# Side-chain chemistry at an antibody interface with a DUF4258 protein

A surface that mixes acidic, basic and hydrophobic side chains poses an awkward problem: a binder must cover the oily parts while compensating polar groups for the water they lose. Here an antibody Fv faced such a surface on a bacterial DUF4258 domain-containing protein.

Target sequence: MLKIAWIHSCVRKSKYYFSKHADQERQNDELIFEEVEEALLSARIIEHYKDTGRGESCLTVGFTNSGKPIHMVCGKRGSWLAVVTVYIPRPPKFKTIYERGKK

Starting heavy and light variable domains: VH: EVQLVQSGAEVKKPGESLKISCKGSGYTFSRSSIAWVRQMPGKGLEWMGMIRISTSIIRYSPSFQGQVTISADKSITTAYLQWSSLKASDTAMYYCARTNPNVPDMLDYWGQGTLVTVSS VL: DIVMTQTPLSSPVTLGQPASISCRSSQSVEIFFDNIFLSWLQQRPGQPPRLLIYKASNRASGVPDRFSGSGAGTDFTLKISRVEAEDVGVYYCMQTLAGLFTFGGGTKVEIK

The two are predicted to dock like this:
Amino acid sequence: MLKIAWIHSCVRKSKYYFSKHADQERQNDELIFEEVEEALLSARIIEHYKDTGRGESCLTVGFTNSGKPIHMVCGKRGSWLAVVTVYIPRPPKFKTIYERGKK
Amino acid sequence: EVQLVQSGAEVKKPGESLKISCKGSGYTFSRSSIAWVRQMPGKGLEWMGMIRISTSIIRYSPSFQGQVTISADKSITTAYLQWSSLKASDTAMYYCARTNPNVPDMLDYWGQGTLVTVSS
Amino acid sequence: DIVMTQTPLSSPVTLGQPASISCRSSQSVEIFFDNIFLSWLQQRPGQPPRLLIYKASNRASGVPDRFSGSGAGTDFTLKISRVEAEDVGVYYCMQTLAGLFTFGGGTKVEIK
């Protein structure tokens, strides 16, 4: 099970990368690389996902220094942290930034 | 426009201390890292280390760990490279460069360089 | 440390002719397909370095299309399709894997 301390360690050591999808989503939301890094360093895990063939992953929520909440799906690839998706949580999929809505 | 302006040339003696500066302007200083690169006379480039301005996380090259101190002051948008006791072998050109806010491996703007001469 | 080896050390070239510079790393600077941590820099005489190529093949802003980069894993190439007088200088490859940067030894391009 992924731990937030490991995620923070990877970010501090620059042992992480964005998938093409996450990079595109970040840019579409006008989030610069540093804002996602800020959010990762302050993040907490809110959901854990089982390994279904691509390794285990988790959903994290963090904040930019300006206070913007963002969601980041984080996975482990070897000893590296993969940022698989990045998005701003919105209704109805999420009832709050911490809590998934019904559906 | 993005600019990195470094402090002027220095002539020092062995054993003296030195702190050189790199002032960023034309961009949000805290959204980048500042890297320091040494170039000895007639030689190639050597990465010394880098500071993430927003978090103050510093990474040093193993060759320079314990030899220099990298720091920054966000309030005046300035990064520093510092020696406590210079050696003649520290004679070199020192460049600062910033990372691109969207591509962290991309050193997209460079300072003009600071020539440091250390001689007895 | 990841060691970056460049060849040739010097590349004298006739104006308008191509130049090719090789860079080899002591271990892969590519992870998980398209995650390549390799850049190319140009240093003209008396000037600071300038970024040319990042992620092995992407030209930085303002870099002419006569410059191209290629390669994967441990083996990378910078090509100048037609060398111009302003291309004189020293070219460095740079790896950036895990936030610990190292440079190749440099290749001097000059007009013969």

All structures and changes in binding were computed predictions, not measurements. Numbering runs sequentially along each chain, without an antibody numbering scheme. Antibody residues are labelled heavy or light, and all others belong to the target. Each candidate was built on the running best, initially the starting design, and compared with it.

## Leucine in place of heavy Asn102

Heavy Asn102, in the third heavy-chain binding loop (CDR-H3), hydrogen-bonded to target Arg26 through both backbone and side chain. With leucine there, the predicted effect was negative. The complex could not be modelled reliably, so any explanation is an inference, but leucine, though similar in size, has no side-chain oxygen to offer arginine.

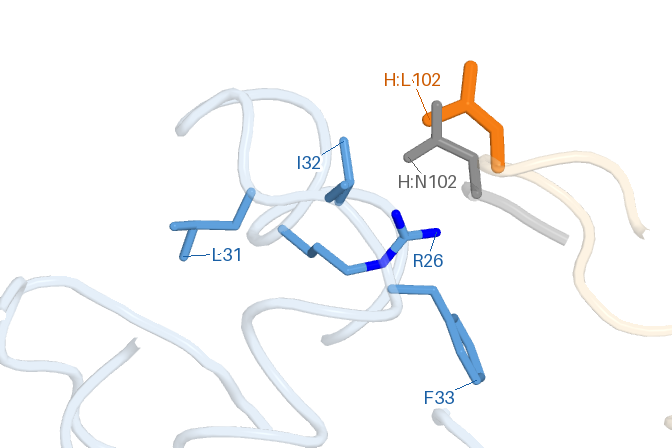
Leucine (orange) in place of heavy Asn102 (gray), with target Arg26, Leu31, Ile32 and Phe33 in blue. Each close-up shows one of several predicted models, with close polar atoms joined by dashes; the text goes by what most predictions agree on, which may be fewer bonds.

## Valine in place of light Asn35

Light Asn35, in CDR-L1, rested against target Tyr17. The valine candidate came out behind in the prediction and yielded no trustworthy structure. Valine branches close to the backbone and lacks a polar amide, and either feature may have suited this spot poorly.

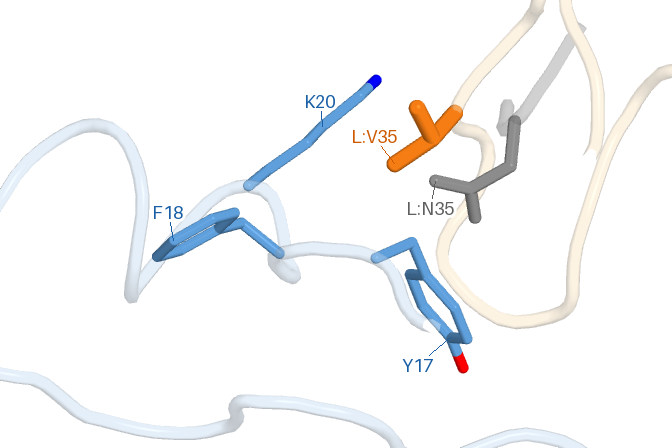
Valine in place of light Asn35, with target Tyr17, Phe18 and Lys20.

## Glycine in place of heavy Arg52

Heavy Arg52, in CDR-H2, lay against Glu37 on a target helix and formed a salt bridge with it. Glycine was predicted to be deleterious, and the binding geometry was uncertain. Removing the side chain probably left nothing here to engage the target's acidic groups, and may have loosened the loop.

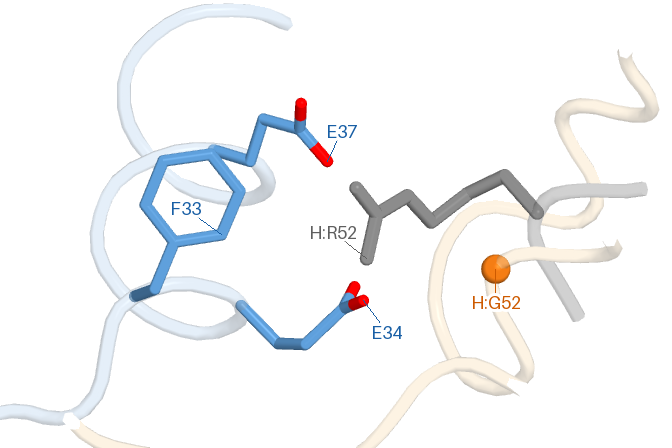
Glycine in place of heavy Arg52, with target Phe33, Glu34 and Glu37.

## Lysine in place of heavy Ser54, asparagine in place of light Asp34

Heavy Ser54, in CDR-H2, only grazed Glu34, Glu38 and Asn65, while light Asp34, in CDR-L1, formed a salt bridge with Lys20. Together, these substitutions ranked worse and gave no dependable model. Lysine's bulk or the loss of aspartate's charge could have been responsible, but their effects could not be separated.

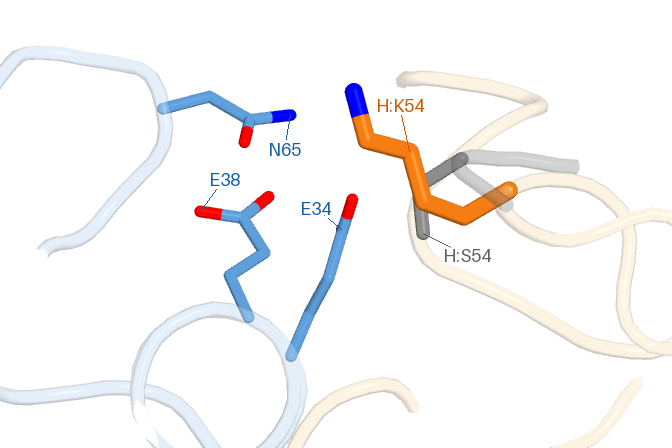
Lysine in place of heavy Ser54, with target Glu34, Glu38 and Asn65.

## Valine in place of heavy Asn102

This candidate exchanged the amide that bonded to Arg26 for a small, branched hydrocarbon. It came out behind in the prediction, with no reliable placement on the target. Valine, like leucine, cannot hydrogen-bond through its side chain, suggesting that polarity mattered here.

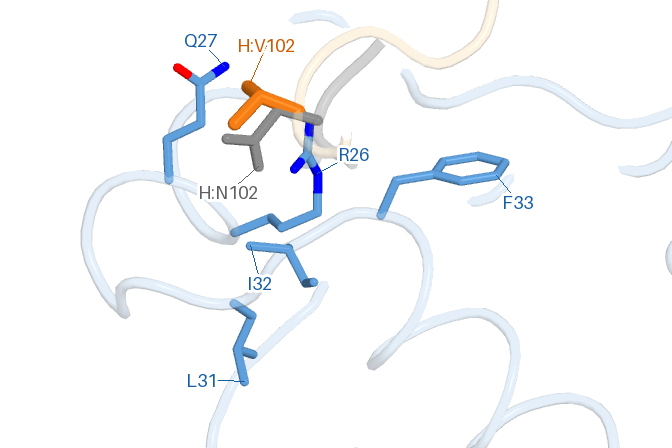
Valine in place of heavy Asn102, with target Arg26, Gln27, Leu31, Ile32 and Phe33.

## Lysine in place of light Leu97

Light Leu97, in CDR-L3, leaned on Trp80 in a target strand. Lysine was predicted to be neutral and was not kept. It still touched Trp80, although light Phe32 lost its own contact with that ring. Lysine's long hydrocarbon stem plausibly stood in for leucine.

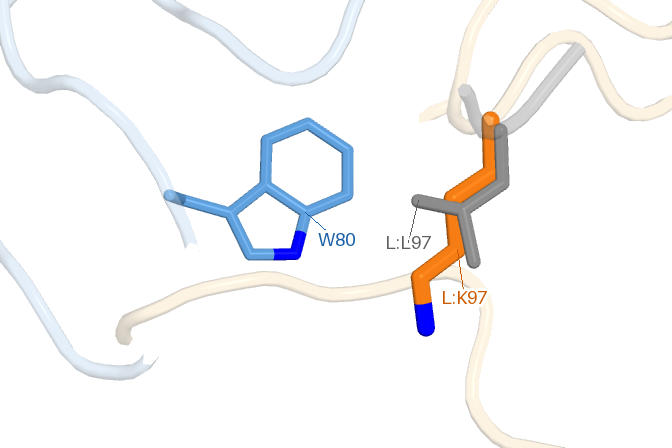
Lysine in place of light Leu97, with target Trp80.

## Serine in place of heavy Asn102, glycine in place of light Asp34

These substitutions shortened the hydrogen-bonding partner of Arg26 and removed the salt-bridge partner of Lys20. Their predicted effect was negative. No convincing complex emerged, and this candidate alone could not show which loss mattered.

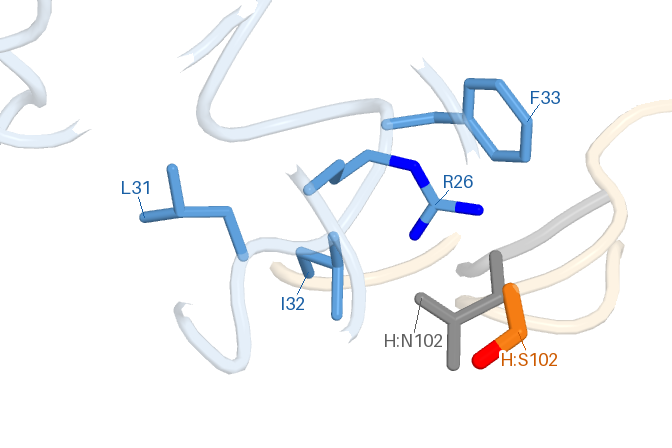
Serine in place of heavy Asn102, with target Arg26, Leu31, Ile32 and Phe33.

## Serine in place of heavy Asn102

Here serine alone replaced the asparagine that held Arg26. The candidate ranked worse, again without a reliable structure, so serine was unfavorable even with light Asp34 intact. Polarity was apparently insufficient: the shorter side chain may not have reached the arginine.

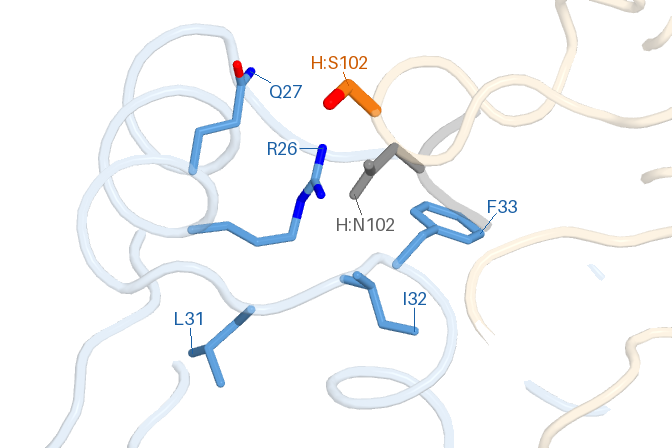
Serine in place of heavy Asn102, with target Arg26, Gln27, Leu31, Ile32 and Phe33.

## Histidine in place of heavy Arg31

Heavy Arg31, in CDR-H1, touched Ile32 in a target loop and made a salt bridge with Glu35. Histidine came out ahead in the prediction, and this candidate replaced the starting design as the running best.

The Ile32 contact survived and the salt bridge disappeared, so the contacts did not explain the gain. A compact ring may simply have been easier to hold against Ile32 than a flexible, charged chain.

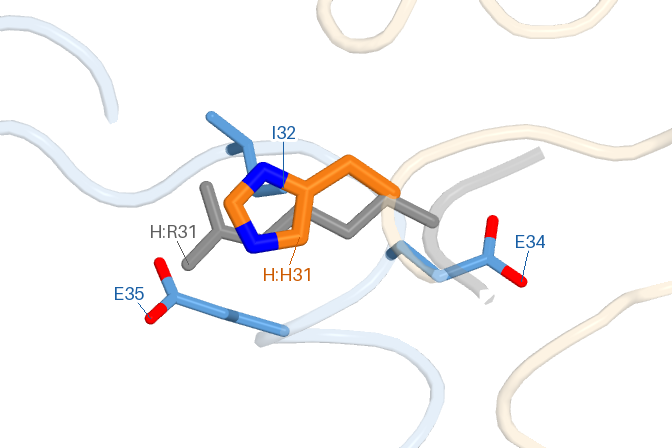
Histidine in place of heavy Arg31, with target Ile32, Glu34 and Glu35.

## Tyrosine in place of light Asp34

Light Asp34 had paired with Lys20 at the start, but made no consistent target contact in the running best. Tyrosine was predicted to be beneficial and was carried forward.

It lay against Ser19, Lys20 and Asp23 and hydrogen-bonded to Asp23. Nearby, light Asn35 gained a hydrogen bond to the Phe18 backbone, while light Phe32 lost contact with Trp80. Tyrosine probably helped by covering more surface and donating a hydrogen bond to a carboxylate that aspartate would tend to repel.

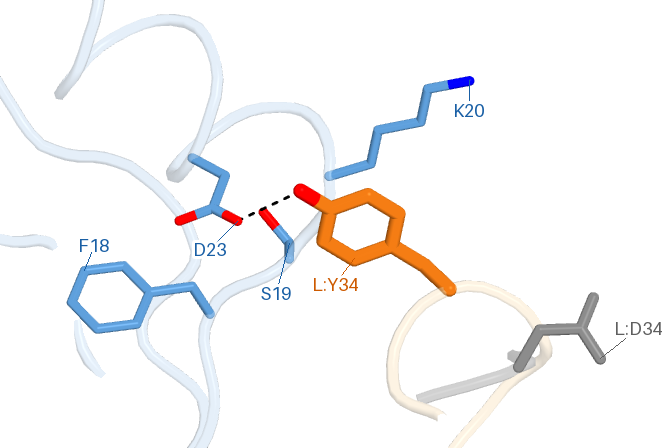
Tyrosine in place of light Asp34, with target Phe18, Ser19, Lys20 and Asp23.

## Lysine in place of heavy Pro104

Heavy Pro104, in CDR-H3, sat against Phe33. The lysine candidate ranked better and became the running best.

Lysine kept that contact, reached Tyr16 and hydrogen-bonded to Ser14, while heavy Arg52 gained a hydrogen bond to the Arg12 backbone. The likely advantage was lysine's dual character, with a hydrocarbon stem for the aromatic rings and an amino tip for a polar partner beyond proline's reach.

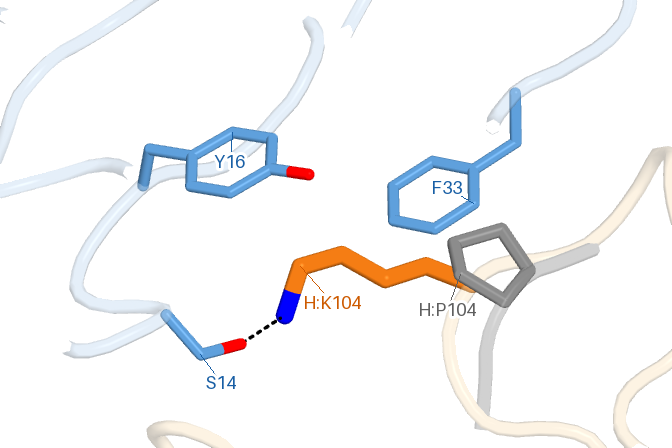
Lysine in place of heavy Pro104, with target Ser14, Tyr16 and Phe33.

## Lysine in place of light Ala98

Light Ala98, in CDR-L3, made only glancing contact with Lys13, Ser14 and Trp80. Lysine's predicted effect was negative, so alanine stayed.

The new side chain lay on Trp80 but brought its positive charge near Lys15, making repulsion a likely cause. Heavy-chain contacts also shifted. Heavy Arg52 lost its hydrogen bonds to the Val11 and Arg12 backbone and gained a salt bridge with Glu34, heavy Ser33 lost its bond to Glu34, and heavy Ile57 met Leu41.

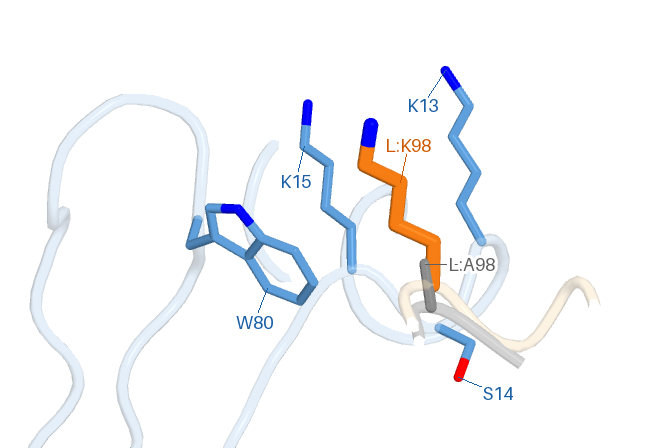
Lysine in place of light Ala98, with target Lys13, Ser14, Lys15 and Trp80.

## Serine in place of heavy Arg52, aspartate in place of light Phe32

Heavy Arg52 paired with Glu37 and bonded to the backbone of Val11 and Arg12, while light Phe32, in CDR-L1, rested on Tyr17. The combination came out ahead in the prediction, and both substitutions entered the running best.

Heavy Ser52 hydrogen-bonded to Glu34, whereas light Asp32 merely brushed Tyr17. Heavy Ile57 gained contact with Leu41, and heavy Arg59 traded its bond to the Lys13 backbone for contact with Ser14. Serine may have let CDR-H2 settle differently while supplying a hydroxyl that glycine lacked, but neither substitution could be credited alone.

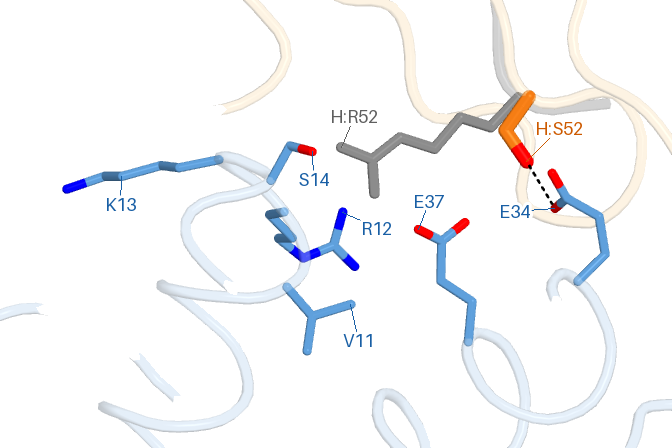
Serine in place of heavy Arg52, with target Val11, Arg12, Lys13, Ser14, Glu34 and Glu37.

## Glutamine in place of heavy Asn102

Glutamine lengthened the side chain facing Arg26 by one carbon while retaining its amide. The candidate ranked about the same, and asparagine stayed. The backbone and side-chain hydrogen bonds persisted, suggesting that extra length was tolerable when the amide remained available.

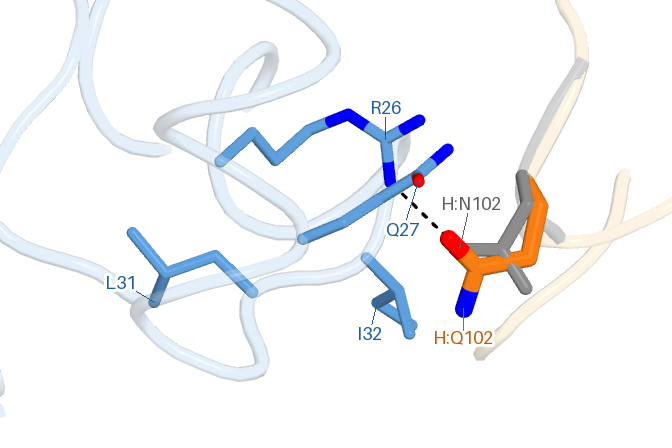
Glutamine in place of heavy Asn102, with target Arg26, Gln27, Leu31 and Ile32.

## Aspartate in place of heavy Ile57

Heavy Ile57, in CDR-H2, nestled against Arg12 and Leu41. Aspartate was predicted to be deleterious and was dropped. It formed a salt bridge with Arg12 but gave up Leu41, and heavy Ser54 lost its contacts with Glu38 and Asn65. The new charge pair apparently could not repay the lost hydrophobic contact and neighboring hydrogen bonds.

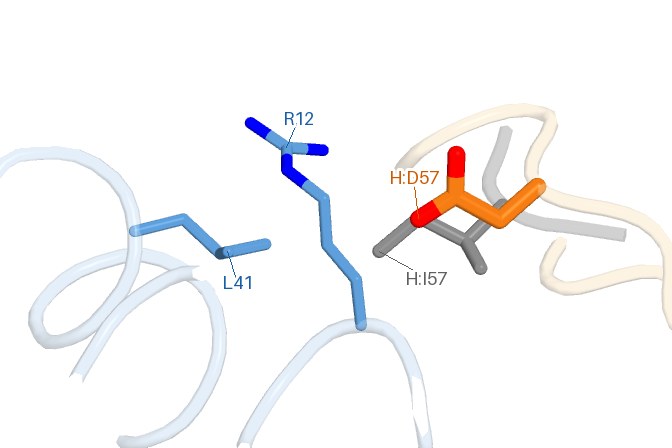
Aspartate in place of heavy Ile57, with target Arg12 and Leu41.

## Glutamate in place of light Ala98

By now, light Ala98 rested on Trp80. Glutamate came out level in the prediction and was not adopted. It kept that contact and added a salt bridge with Lys15, avoiding the like-charge encounter seen with lysine. The cost of stripping water from the charges may have cancelled their attraction.

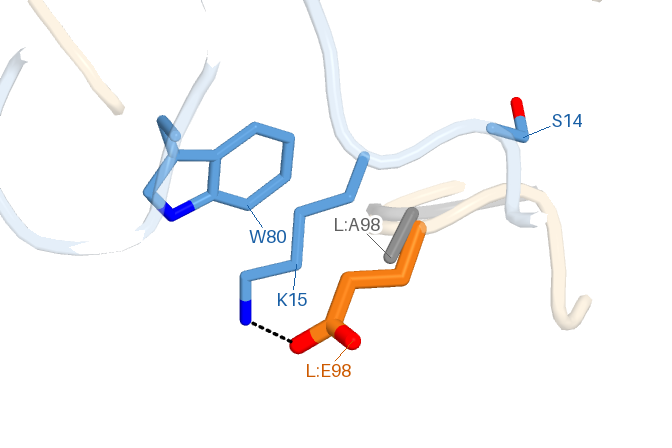
Glutamate in place of light Ala98, with target Ser14, Lys15 and Trp80.

## Aspartate in place of heavy Asn102

This substitution turned the amide bonded to Arg26 into a similarly shaped carboxylate. Its predicted effect was neutral, leaving the running best unchanged. The backbone hydrogen bond remained and the side chain formed a salt bridge, so a well-placed oxygen seemed to matter more than charge.

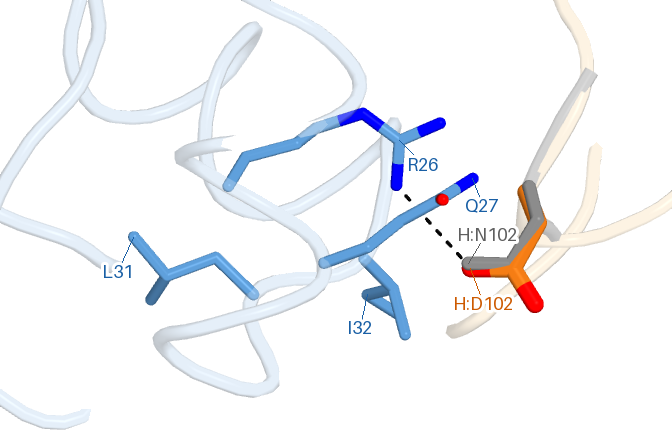
Aspartate in place of heavy Asn102, with target Arg26, Gln27, Leu31 and Ile32.

## Tyrosine in place of heavy His31

Heavy His31 lay against Ile32. The tyrosine candidate ranked about equally, and histidine was retained. The larger ring touched the same residue without adding partners, suggesting that either ring sufficed.

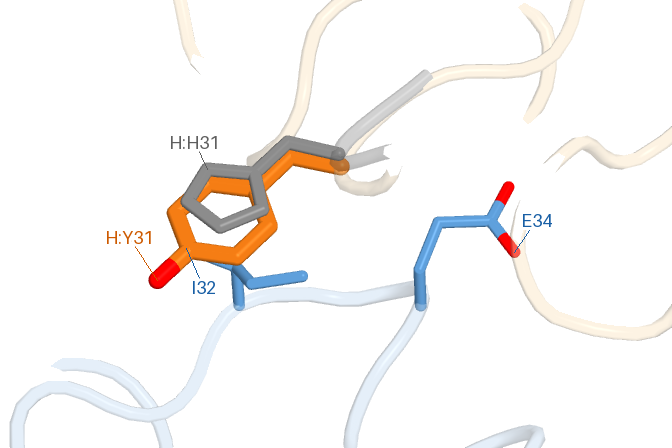
Tyrosine in place of heavy His31, with target Ile32 and Glu34.

## The final design

The overall best carried histidine in place of heavy Arg31, serine in place of heavy Arg52, lysine in place of heavy Pro104, aspartate in place of light Phe32 and tyrosine in place of light Asp34. It ranked far better than the start in predicted binding, and its interface was modelled with confidence.

Final sequences: VH: EVQLVQSGAEVKKPGESLKISCKGSGYTFSHSSIAWVRQMPGKGLEWMGMISISTSIIRYSPSFQGQVTISADKSITTAYLQWSSLKASDTAMYYCARTNPNVKDMLDYWGQGTLVTVSS VL: DIVMTQTPLSSPVTLGQPASISCRSSQSVEIDFYNIFLSWLQQRPGQPPRLLIYKASNRASGVPDRFSGSGAGTDFTLKISRVEAEDVGVYYCMQTLAGLFTFGGGTKVEIK

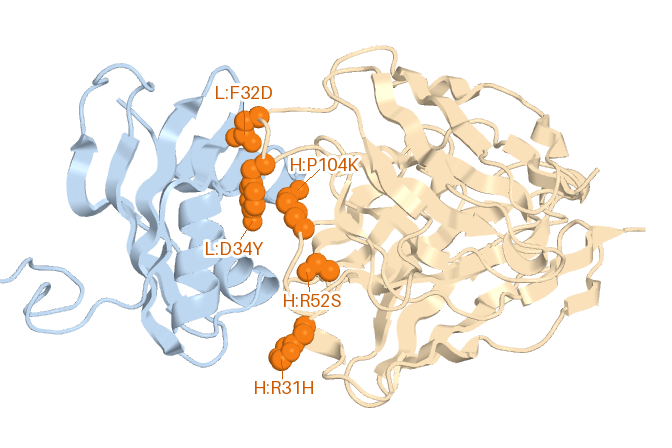
The final complex, with the target pale blue, the antibody pale orange and side chains that differ from the start as orange spheres.

## What the predictions favored against this target

In CDR-H3, the predictions favored an amide or carboxylate at heavy position 102 for Arg26, and lysine at heavy 104 to span Phe33, Tyr16 and Ser14. Heavy Pro101, never varied, added a backbone hydrogen bond with Phe33. Elsewhere, they favored a ring at heavy 31 against Ile32 and a hydrophobic residue at heavy 57 against Arg12 and Leu41. Serines at heavy 33, 52 and 54 served the acidic patch of Glu34 and Glu38, although their individual contributions were not isolated.

On the light chain, the predictions favored tyrosine at position 34, within reach of Asp23, and asparagine at 35, beside Tyr17 and the Phe18 backbone. Light Ile31, light Leu97 and light Ala98 supplied hydrocarbon surface for Trp80.

The choices to avoid were leucine, valine or serine at heavy 102, glycine at heavy 52, aspartate at heavy 57, valine at light 35 and a positive charge at light 98, near Lys15. An added salt bridge was not enough to improve predicted binding, which tended to benefit more from close packing combined with well-placed hydrogen bonds.